Design review of a minibinder against an actinomycete anti-sigma factor

Target sequence: MSTPEQVQPEQSLAVTVDDMPVDQLEPGVQVRTLPGMPGIRTWVIDLEPGAEWPELDVHDGYGEAYFIVHGEIIEGSTTYGPGTYIAFGPATSHRPRSETGARVFGFNYDA

Starting binder sequence: QTIEELLRGLVHFLRHAAILAGEDTGRAPEIVQRLYERVRREAGGDASDREIQRRVRRAVRRVKRRLMRKALRQ

In silico complex, binder last:
């Protein structure tokens, strides 16, 4: 059993993202769950070129934000590149895709 | 979009939430299938495919929300 790690109140820690376990969510979509914090679950997601969420991702009572590390993410009609921070409130939805492939660092947050 | 395609997409989101919550991802297909069958039973034989799809999305959204709340409390 692999319970996602939480940063304890008196702890500091560092991880190397590429050493973290990979969960294969879909062909072409890999999730690495990072140590979390109260009310925040952090992750890195890698998308291969051509990857797309297979359905609308609906946020309901929790939000999301991510930062594009490399590659491009398409949200609706807009293509976002590296260095972009995108935040979603707890009553939003989106269906991201990537023609180039991409790496994003992100988190869900309690709302 | 076919119902089969929709259910596969909904399984994806429950697996994602399960990963984040540290839960077993192997249950996601079974959960989605059970919710779909319950929706069909409750809607009766005259419900449209679109109505069935709407109801199953809603049912899965509630389960996903529960998993996500667990993920965020850890």
């Amino acid at each position: 059993m692999s319970t996602p790690e939480q940063v304890q109140p008196e702890q500091s820690l560092a991880v190397t993202v590429d050493d973290m376990p990979v969960d294969q969510l879909e062909p072409g979509v890999q999730v690495r769950t990072l140590p979390g914090m109260p009310g925040i679950r952090t992750w890195v997601i890698d998308l291969e070129p051509g990857a797309e969420w297979p359905e609308l991702d609906v946020h309901d009572g929790y939000g999301e934000a991510y930062f594009i590390v490399h590659g491009e993410i398409i949200e609706g009609s807009t293509t976002y590149g590296p260095g972009t921070y995108i935040a979603f409130g707890p009553a939003t939805s989106h269906r991201p895709r990537s023609e180039t492939g991409a790496r994003v660092f992100g988190f869900n947050y309690d709302a | 979009q076919t119902i089969e395609e929709l259910l596969r997409g909904l399984v994806h989101f429950l697996r994602h939430a399960a990963i984040l919550a540290g839960e077993d991802t192997g249950r996601a297909p079974e959960i989605v299938q059970r919710l779909y069958e319950r929706v069909r039973r409750e809607a009766g034989g005259d419900a449209s495919d679109r109505e069935i799809q709407r109801r199953v999305r809603r049912a899965v959204r509630r389960v996903k929300r529960r998993l996500m709340r667990k993920a965020l409390r850890q």

The site on the anti-sigma factor has three parts. L25, V31, W43, I45 and W53 form a hydrophobic patch, a loop presents the acidic E55, D57 and D60, and G39 to R41, Y62 and N108 to D110 form a surface built mostly from strands. The 74-residue binder lays helix 1 over the patch, while helix 3 meets the acidic loop with basic side chains and the strands with M68 and L72. All structures and binding effects here are computed rather than measured, and may be mistaken. Each step edits the best design so far, called the reference.

Step 1 makes H16R in helix 1 and K64R in helix 3, and computed binding is essentially unchanged. R16 stays against target L25 and adds salt bridges to target D57 and E64, while R64 repeats the lysine's bonds to target D57, V58 and Y62. The extra charge pairing brings no evident gain, and the starting design remains the reference.

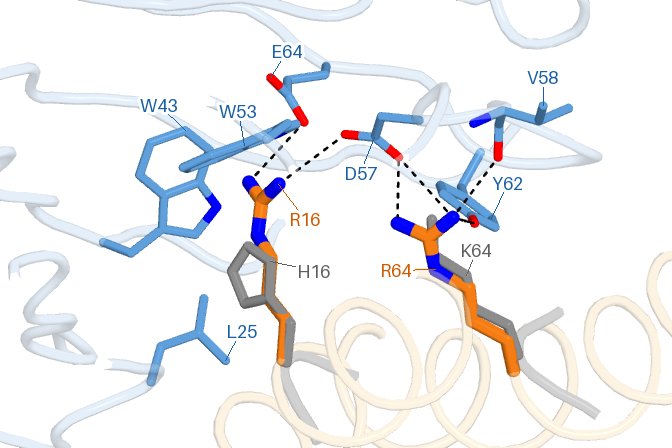
H16R and K64R near target L25, D57, Y62 and E64, with old side chains in gray, new ones in orange and target residues in blue. In every panel, a dashed line is a polar contact in that particular model; the text counts only contacts that most of the models share.

Step 2 combines L20P and M68Y, and the modelled interface deteriorates sharply. In the reference, L20 rests on target R41 and W43, and M68 on target Y62 and N108. The variant cannot be placed reliably, so its contacts are unknown. Proline may disrupt helix 1, and tyrosine may be too bulky. Both edits are dropped.

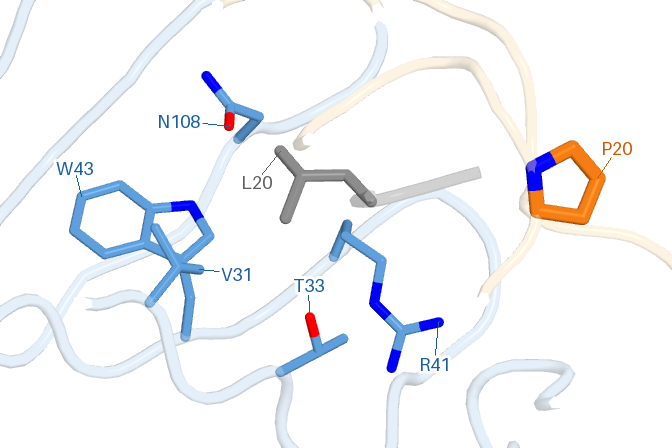
L20P overlaid on the reference pose, with target T33, R41 and W43.

Step 3, A21T with R57I, gives a poorer predicted binder. Binder position 21 stays marginal, grazing target R41 instead of P4, while I57 gives up a salt bridge to target E55. The pose shifts, and binder Q1 and L6 also leave E55. The lost charge pair is a plausible cause, and neither edit is kept.

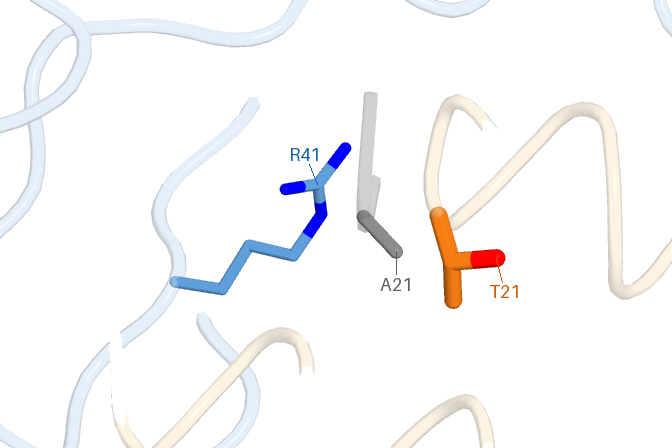
A21T beside target R41.

Step 4 introduces F13K and L20D, and computed binding goes down steeply. Binder F13 had covered target W53, E55, L56 and D57, and L20 had met target W43. No dependable pose emerges, but putting charges where two tryptophans had hydrophobic partners is probably costly. The reference stands.

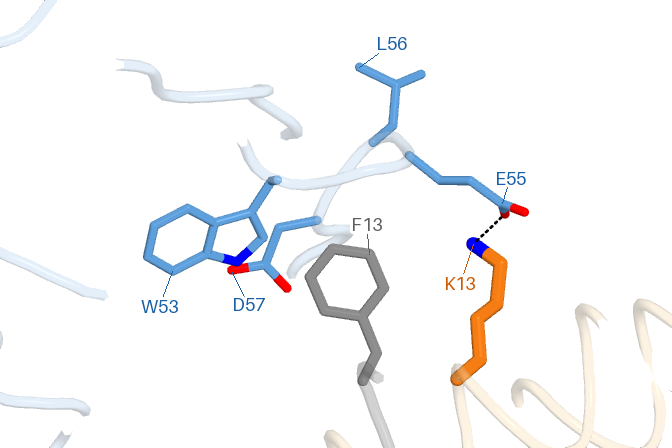
F13K with target W53, E55, L56 and D57.

Step 5 pairs L10R with M68Q and is computed to be highly unfavorable. Binder L10 only brushes target E55 in the reference, whereas M68 lies against target Y62 and N108. Polar glutamine may suit that surface poorly, but the variant's placement is too uncertain to explain the result. It is discarded.

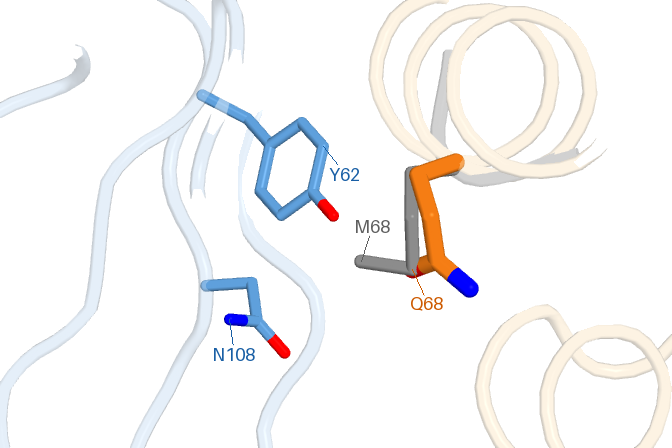
M68Q with target Y62 and N108.

Step 6, H16G with A21I, is predicted to weaken binding greatly. Glycine leaves only glancing contact with target L25 and W53, and the new contact of I21 with target R41 does not compensate. Glycine probably both uncovers the patch and loosens helix 1. Neither edit is retained.

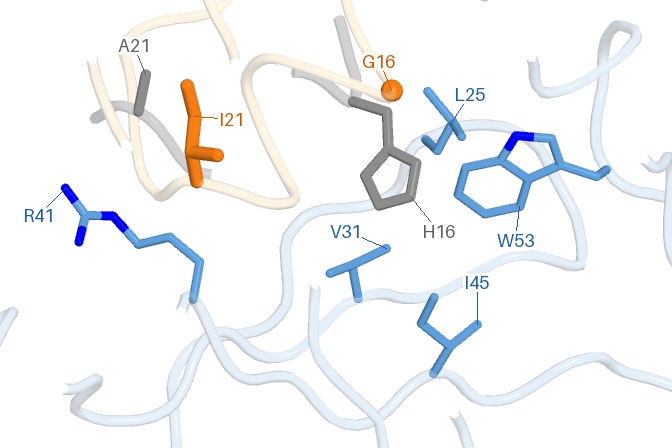
H16G and A21I with target L25, V31, R41, I45 and W53.

Step 7 makes H12S and R69K, and the modelled interface improves. H12 had touched target L25, E26, W53 and P54, whereas the small serine meets only L25. K69 preserves the salt bridge to target D110 and adds a hydrogen bond to the backbone of target G61. Binder F13 also reaches target P54, so less bulk at position 12 may let helix 1 settle, though either edit could be responsible. This design becomes the reference.

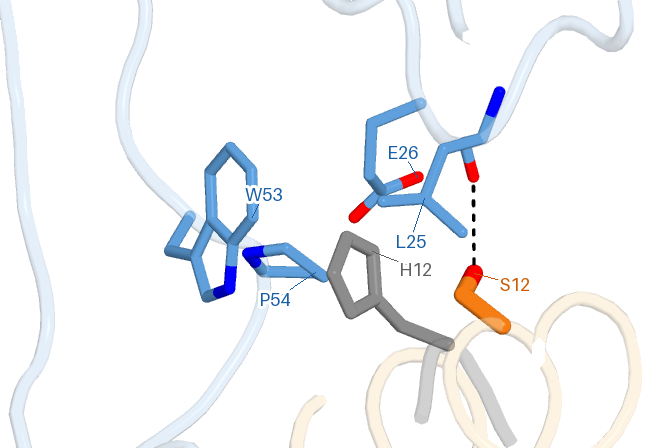
H12S with target L25, E26, W53 and P54.

Step 8, R65Y with Q74M, yields a much poorer predicted binder. R65 loses its salt bridge and hydrogen bond to target D60, and the binder adopts a different pose. Y65 now lies near target L25 and W53, and the terminal residue moves from target Q6 to V31, W43 and Y62. The original polar contacts may help fix the orientation of helix 3. The edits are dropped.

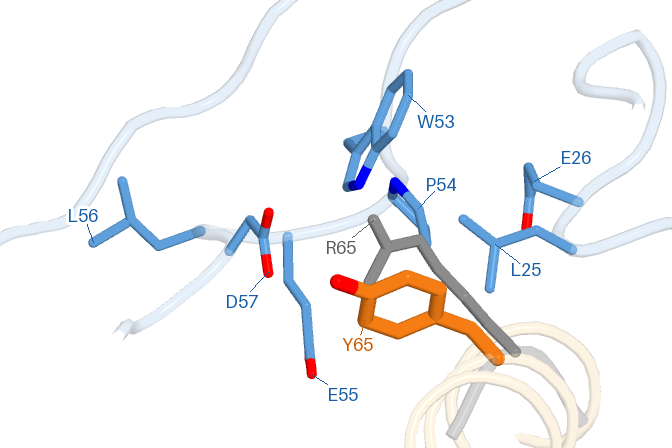
R65Y with the earlier binder overlaid on the variant's pose, near target L25, W53, P54, E55 and D57.

Step 9 brings Q1N and G9P, and computed binding goes down. The shorter N1 loses the hydrogen bond to target E55. P9 sits against target P54, but binder F13 loses both W53 and P54, which suggests that proline distorts helix 1. The reference is unchanged.

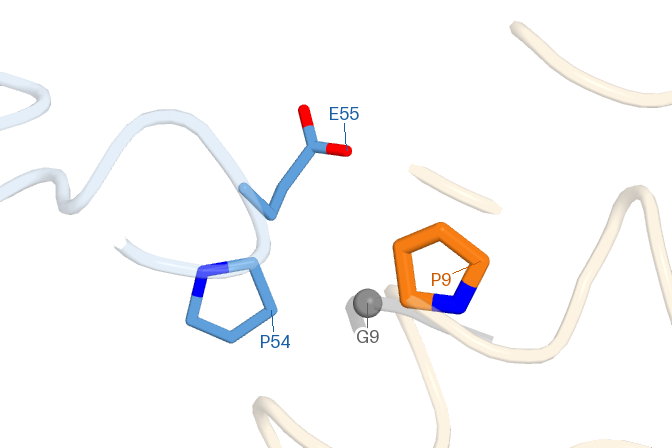
G9P beside target P54 and E55.

Step 10 combines F13K with L20W, and the modelled interface deteriorates badly. K13 stays near target E55 and bonds to the L56 backbone, but no longer covers W53, P54 or D57 and forms no salt bridge. W20 keeps target W43 and gains a hydrogen bond to T33. Lost hydrophobic cover at 13 and excess bulk at 20 may both contribute, and neither edit is kept.

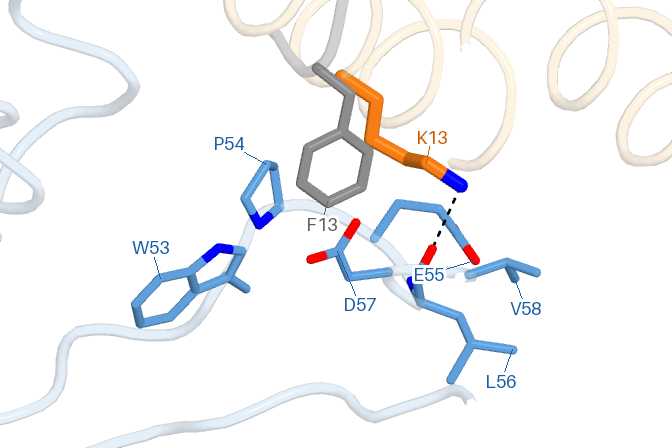
F13K with target W53, P54, E55, L56 and D57.

Step 11, L20D with K69N, is computed to be very unfavorable. D20 leaves target R41 and W43 and only skims T33, while N69 forfeits the bonds to target D110 and G61. Aspartate does not pair with the nearby arginine, so each edit appears to remove an interaction without replacing it. The variant is set aside.

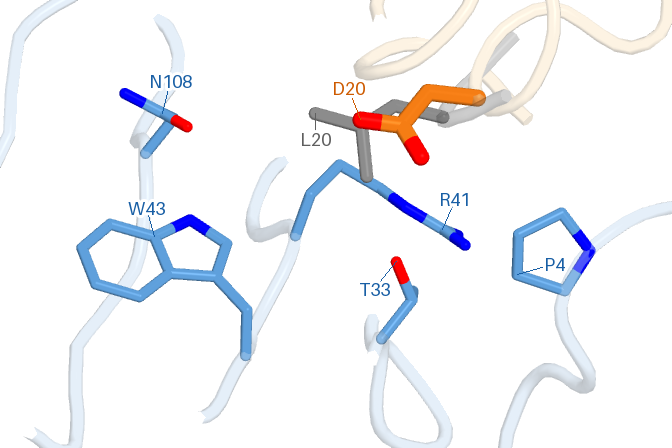
L20D with target T33, R41 and W43.

Step 12 makes F13L and H16F, giving a better predicted binder. The smaller L13 retains target W53, E55 and D57. Where histidine reached only target L25 and V31, F16 also engages W43, I45 and W53. A nonpolar ring spanning the patch is the likeliest explanation, although leucine may help by making room one helical turn away. Both edits enter the reference.

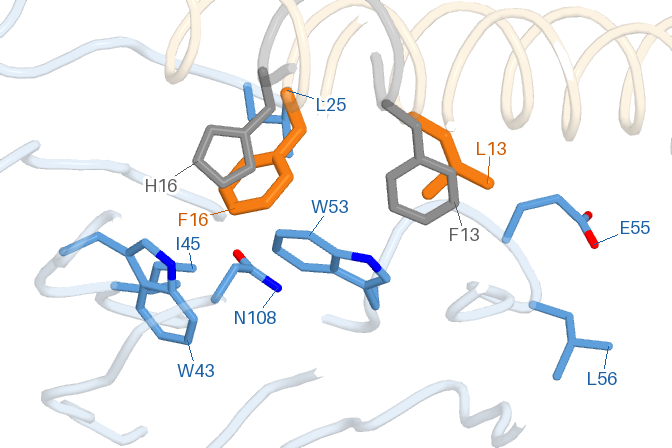
F13L and H16F with target L25, W43, I45, W53 and E55.

Step 13 tries F16R with L72A, and computed binding falls a long way. R16 gains a salt bridge to target D57 but loses V31, W43 and I45. A72 keeps the backbone hydrogen bond to target G39, yet is too short to reach I40, R41, Y62, N108 or Y109. Both helices seem to lose an anchor, and the reference holds.

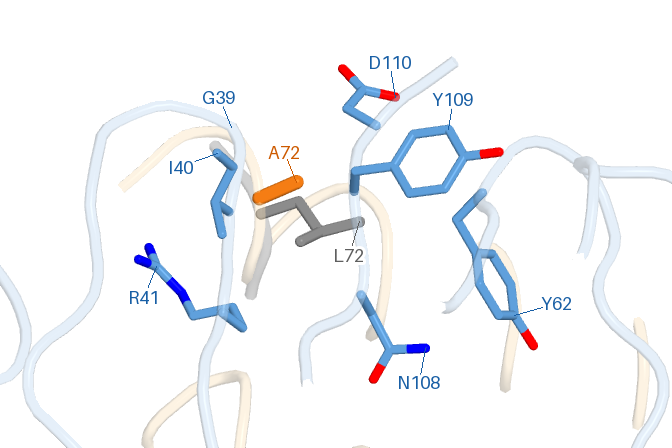
L72A with target G39 to R41, Y62 and N108 to D110.

Step 14, S12Q with L72Y, is predicted to weaken binding. In the current reference S12 hydrogen-bonds to target E26, whereas Q12 touches only P54. Y72 keeps the leucine's neighbors but exchanges the backbone bond with target G39 for bonds to the N108 and Y109 backbones. Larger side chains may fit these positions less well, and neither is adopted.

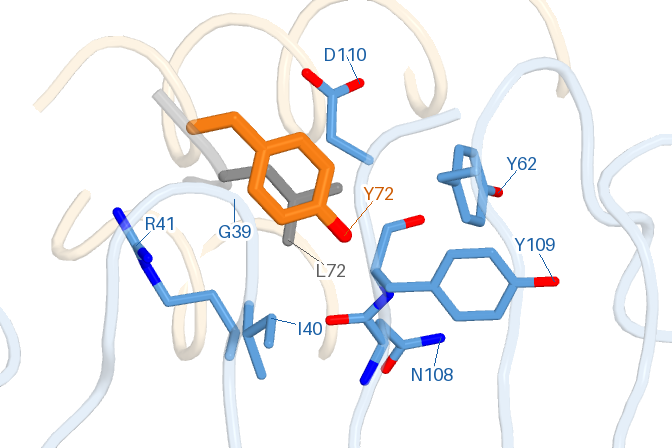
L72Y among target G39, R41, Y62, N108 and Y109.

Step 15 introduces F16Q and A71Q, and the modelled interface deteriorates. Q16 holds target L25 and W53 but loses V31, W43 and I45, and binder L13 slips off W53. Q71 leans on target R41 without the alanine's backbone hydrogen bond. Thinner cover of the patch is a likely cause. The edits are not carried forward.

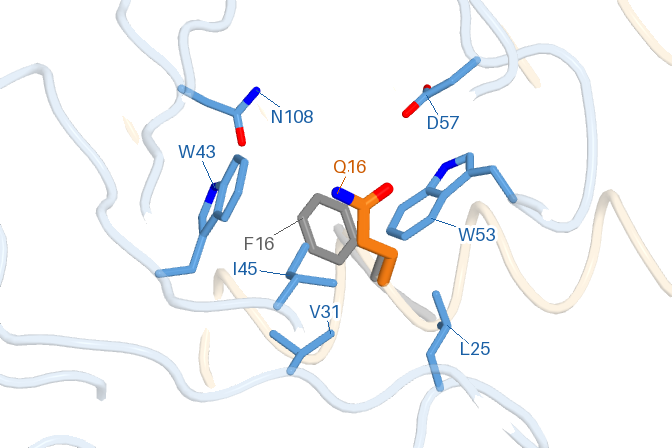
F16Q with target L25, V31, W43, I45 and W53.

Step 16 pairs F16Q with A71D and gives a far poorer predicted binder than the reference. Q16 behaves as before, but D71 hardly reaches target R41, and binder Q74 loses its backbone bond to target Q6. Only position 71 differs from step 15, so aspartate is the less favorable residue there, perhaps because its charge unsettles the binder's tail near target D110. This variant is also dropped.

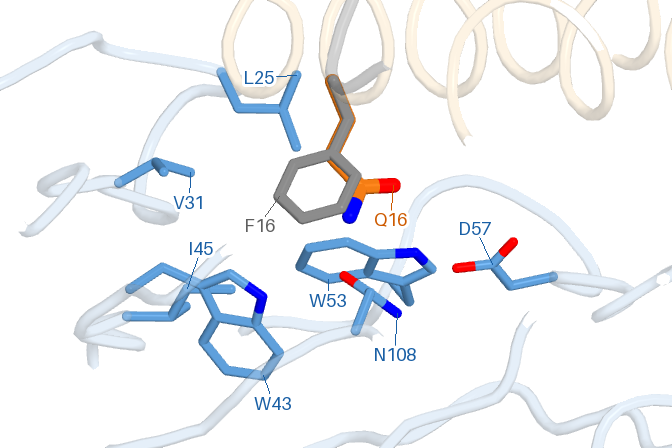
F16Q amid target L25, W43, W53, D57 and N108.

Step 17, L20F with A71I, is computed to be unfavorable. F20 adds target T33 and R41 to its W43 contact, and I71 presses on R41 while keeping the backbone bond. However, binder L72 loses packing against target G39 and N108, and binder Q74 lets go of target Q6. Added bulk around R41 may displace the end of helix 3. The reference stays.

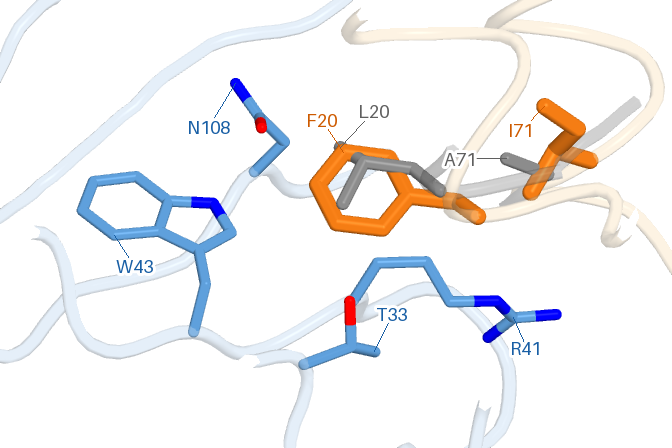
L20F and A71I with target T33, R41, W43 and N108.

Step 18 makes F16R and I19V, and computed binding goes down. R16 again trades target V31, W43 and I45 for a salt bridge to D57, while V19 keeps the isoleucine's contact with target D23. This points to position 16 as the cost, and the larger drop in step 13 suggests that L72A carries a penalty of its own. Neither edit is kept.

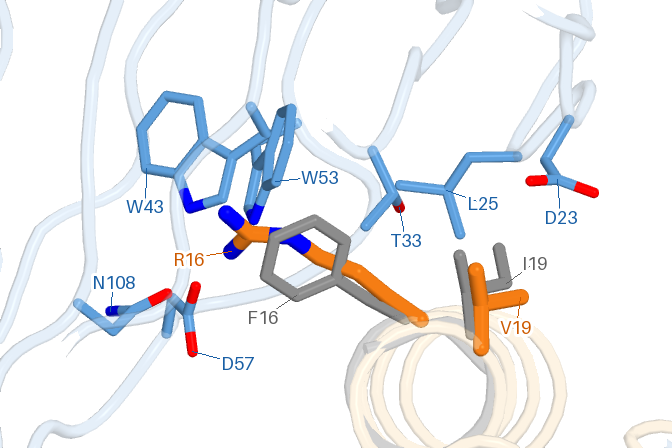
F16R and I19V with target D23, L25, W43, W53 and D57.

The best design is the one from step 12, carrying H12S, F13L, H16F and R69K. It is a far better predicted binder than the start, and its interface is modelled with confidence.

Final binder sequence: QTIEELLRGLVSLLRFAAILAGEDTGRAPEIVQRLYERVRREAGGDASDREIQRRVRRAVRRVKRRLMKKALRQ

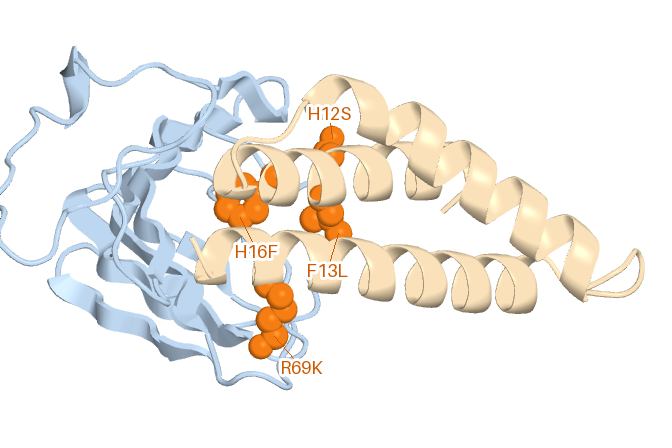
The final complex, with the target in pale blue, the binder in pale orange and the side chains that differ from the start as orange spheres.

The predictions favor a hydrophobic anchor on each contacting helix, although edits always came in pairs and individual roles remain inferences. On helix 1, that means phenylalanine at 16 across target L25, V31, W43, I45 and W53, flanked by leucine at 13 against target W53 and leucine at 20 against target W43. A small serine suits position 12. On helix 3, it means methionine at 68 and leucine at 72 around target Y62 and N108, with alanine at 71 and the backbone bonds to target G39 and R41 intact. Basic residues complete the interface: binder R57 pairs with target E55, R61 and R65 with target D60, K64 with target D57, and K69 with target D110.

The predictions disfavor charged or polar replacements for the hydrophobic residues, proline within helix 1, glycine at 16, extra bulk at 20 and 71, aspartate at 71, alanine or tyrosine at 72, and loss of the positive charge at 57, 65 or 69. In these models, a new salt bridge at the edge of the hydrophobic patch does not make up for leaving the patch poorly covered.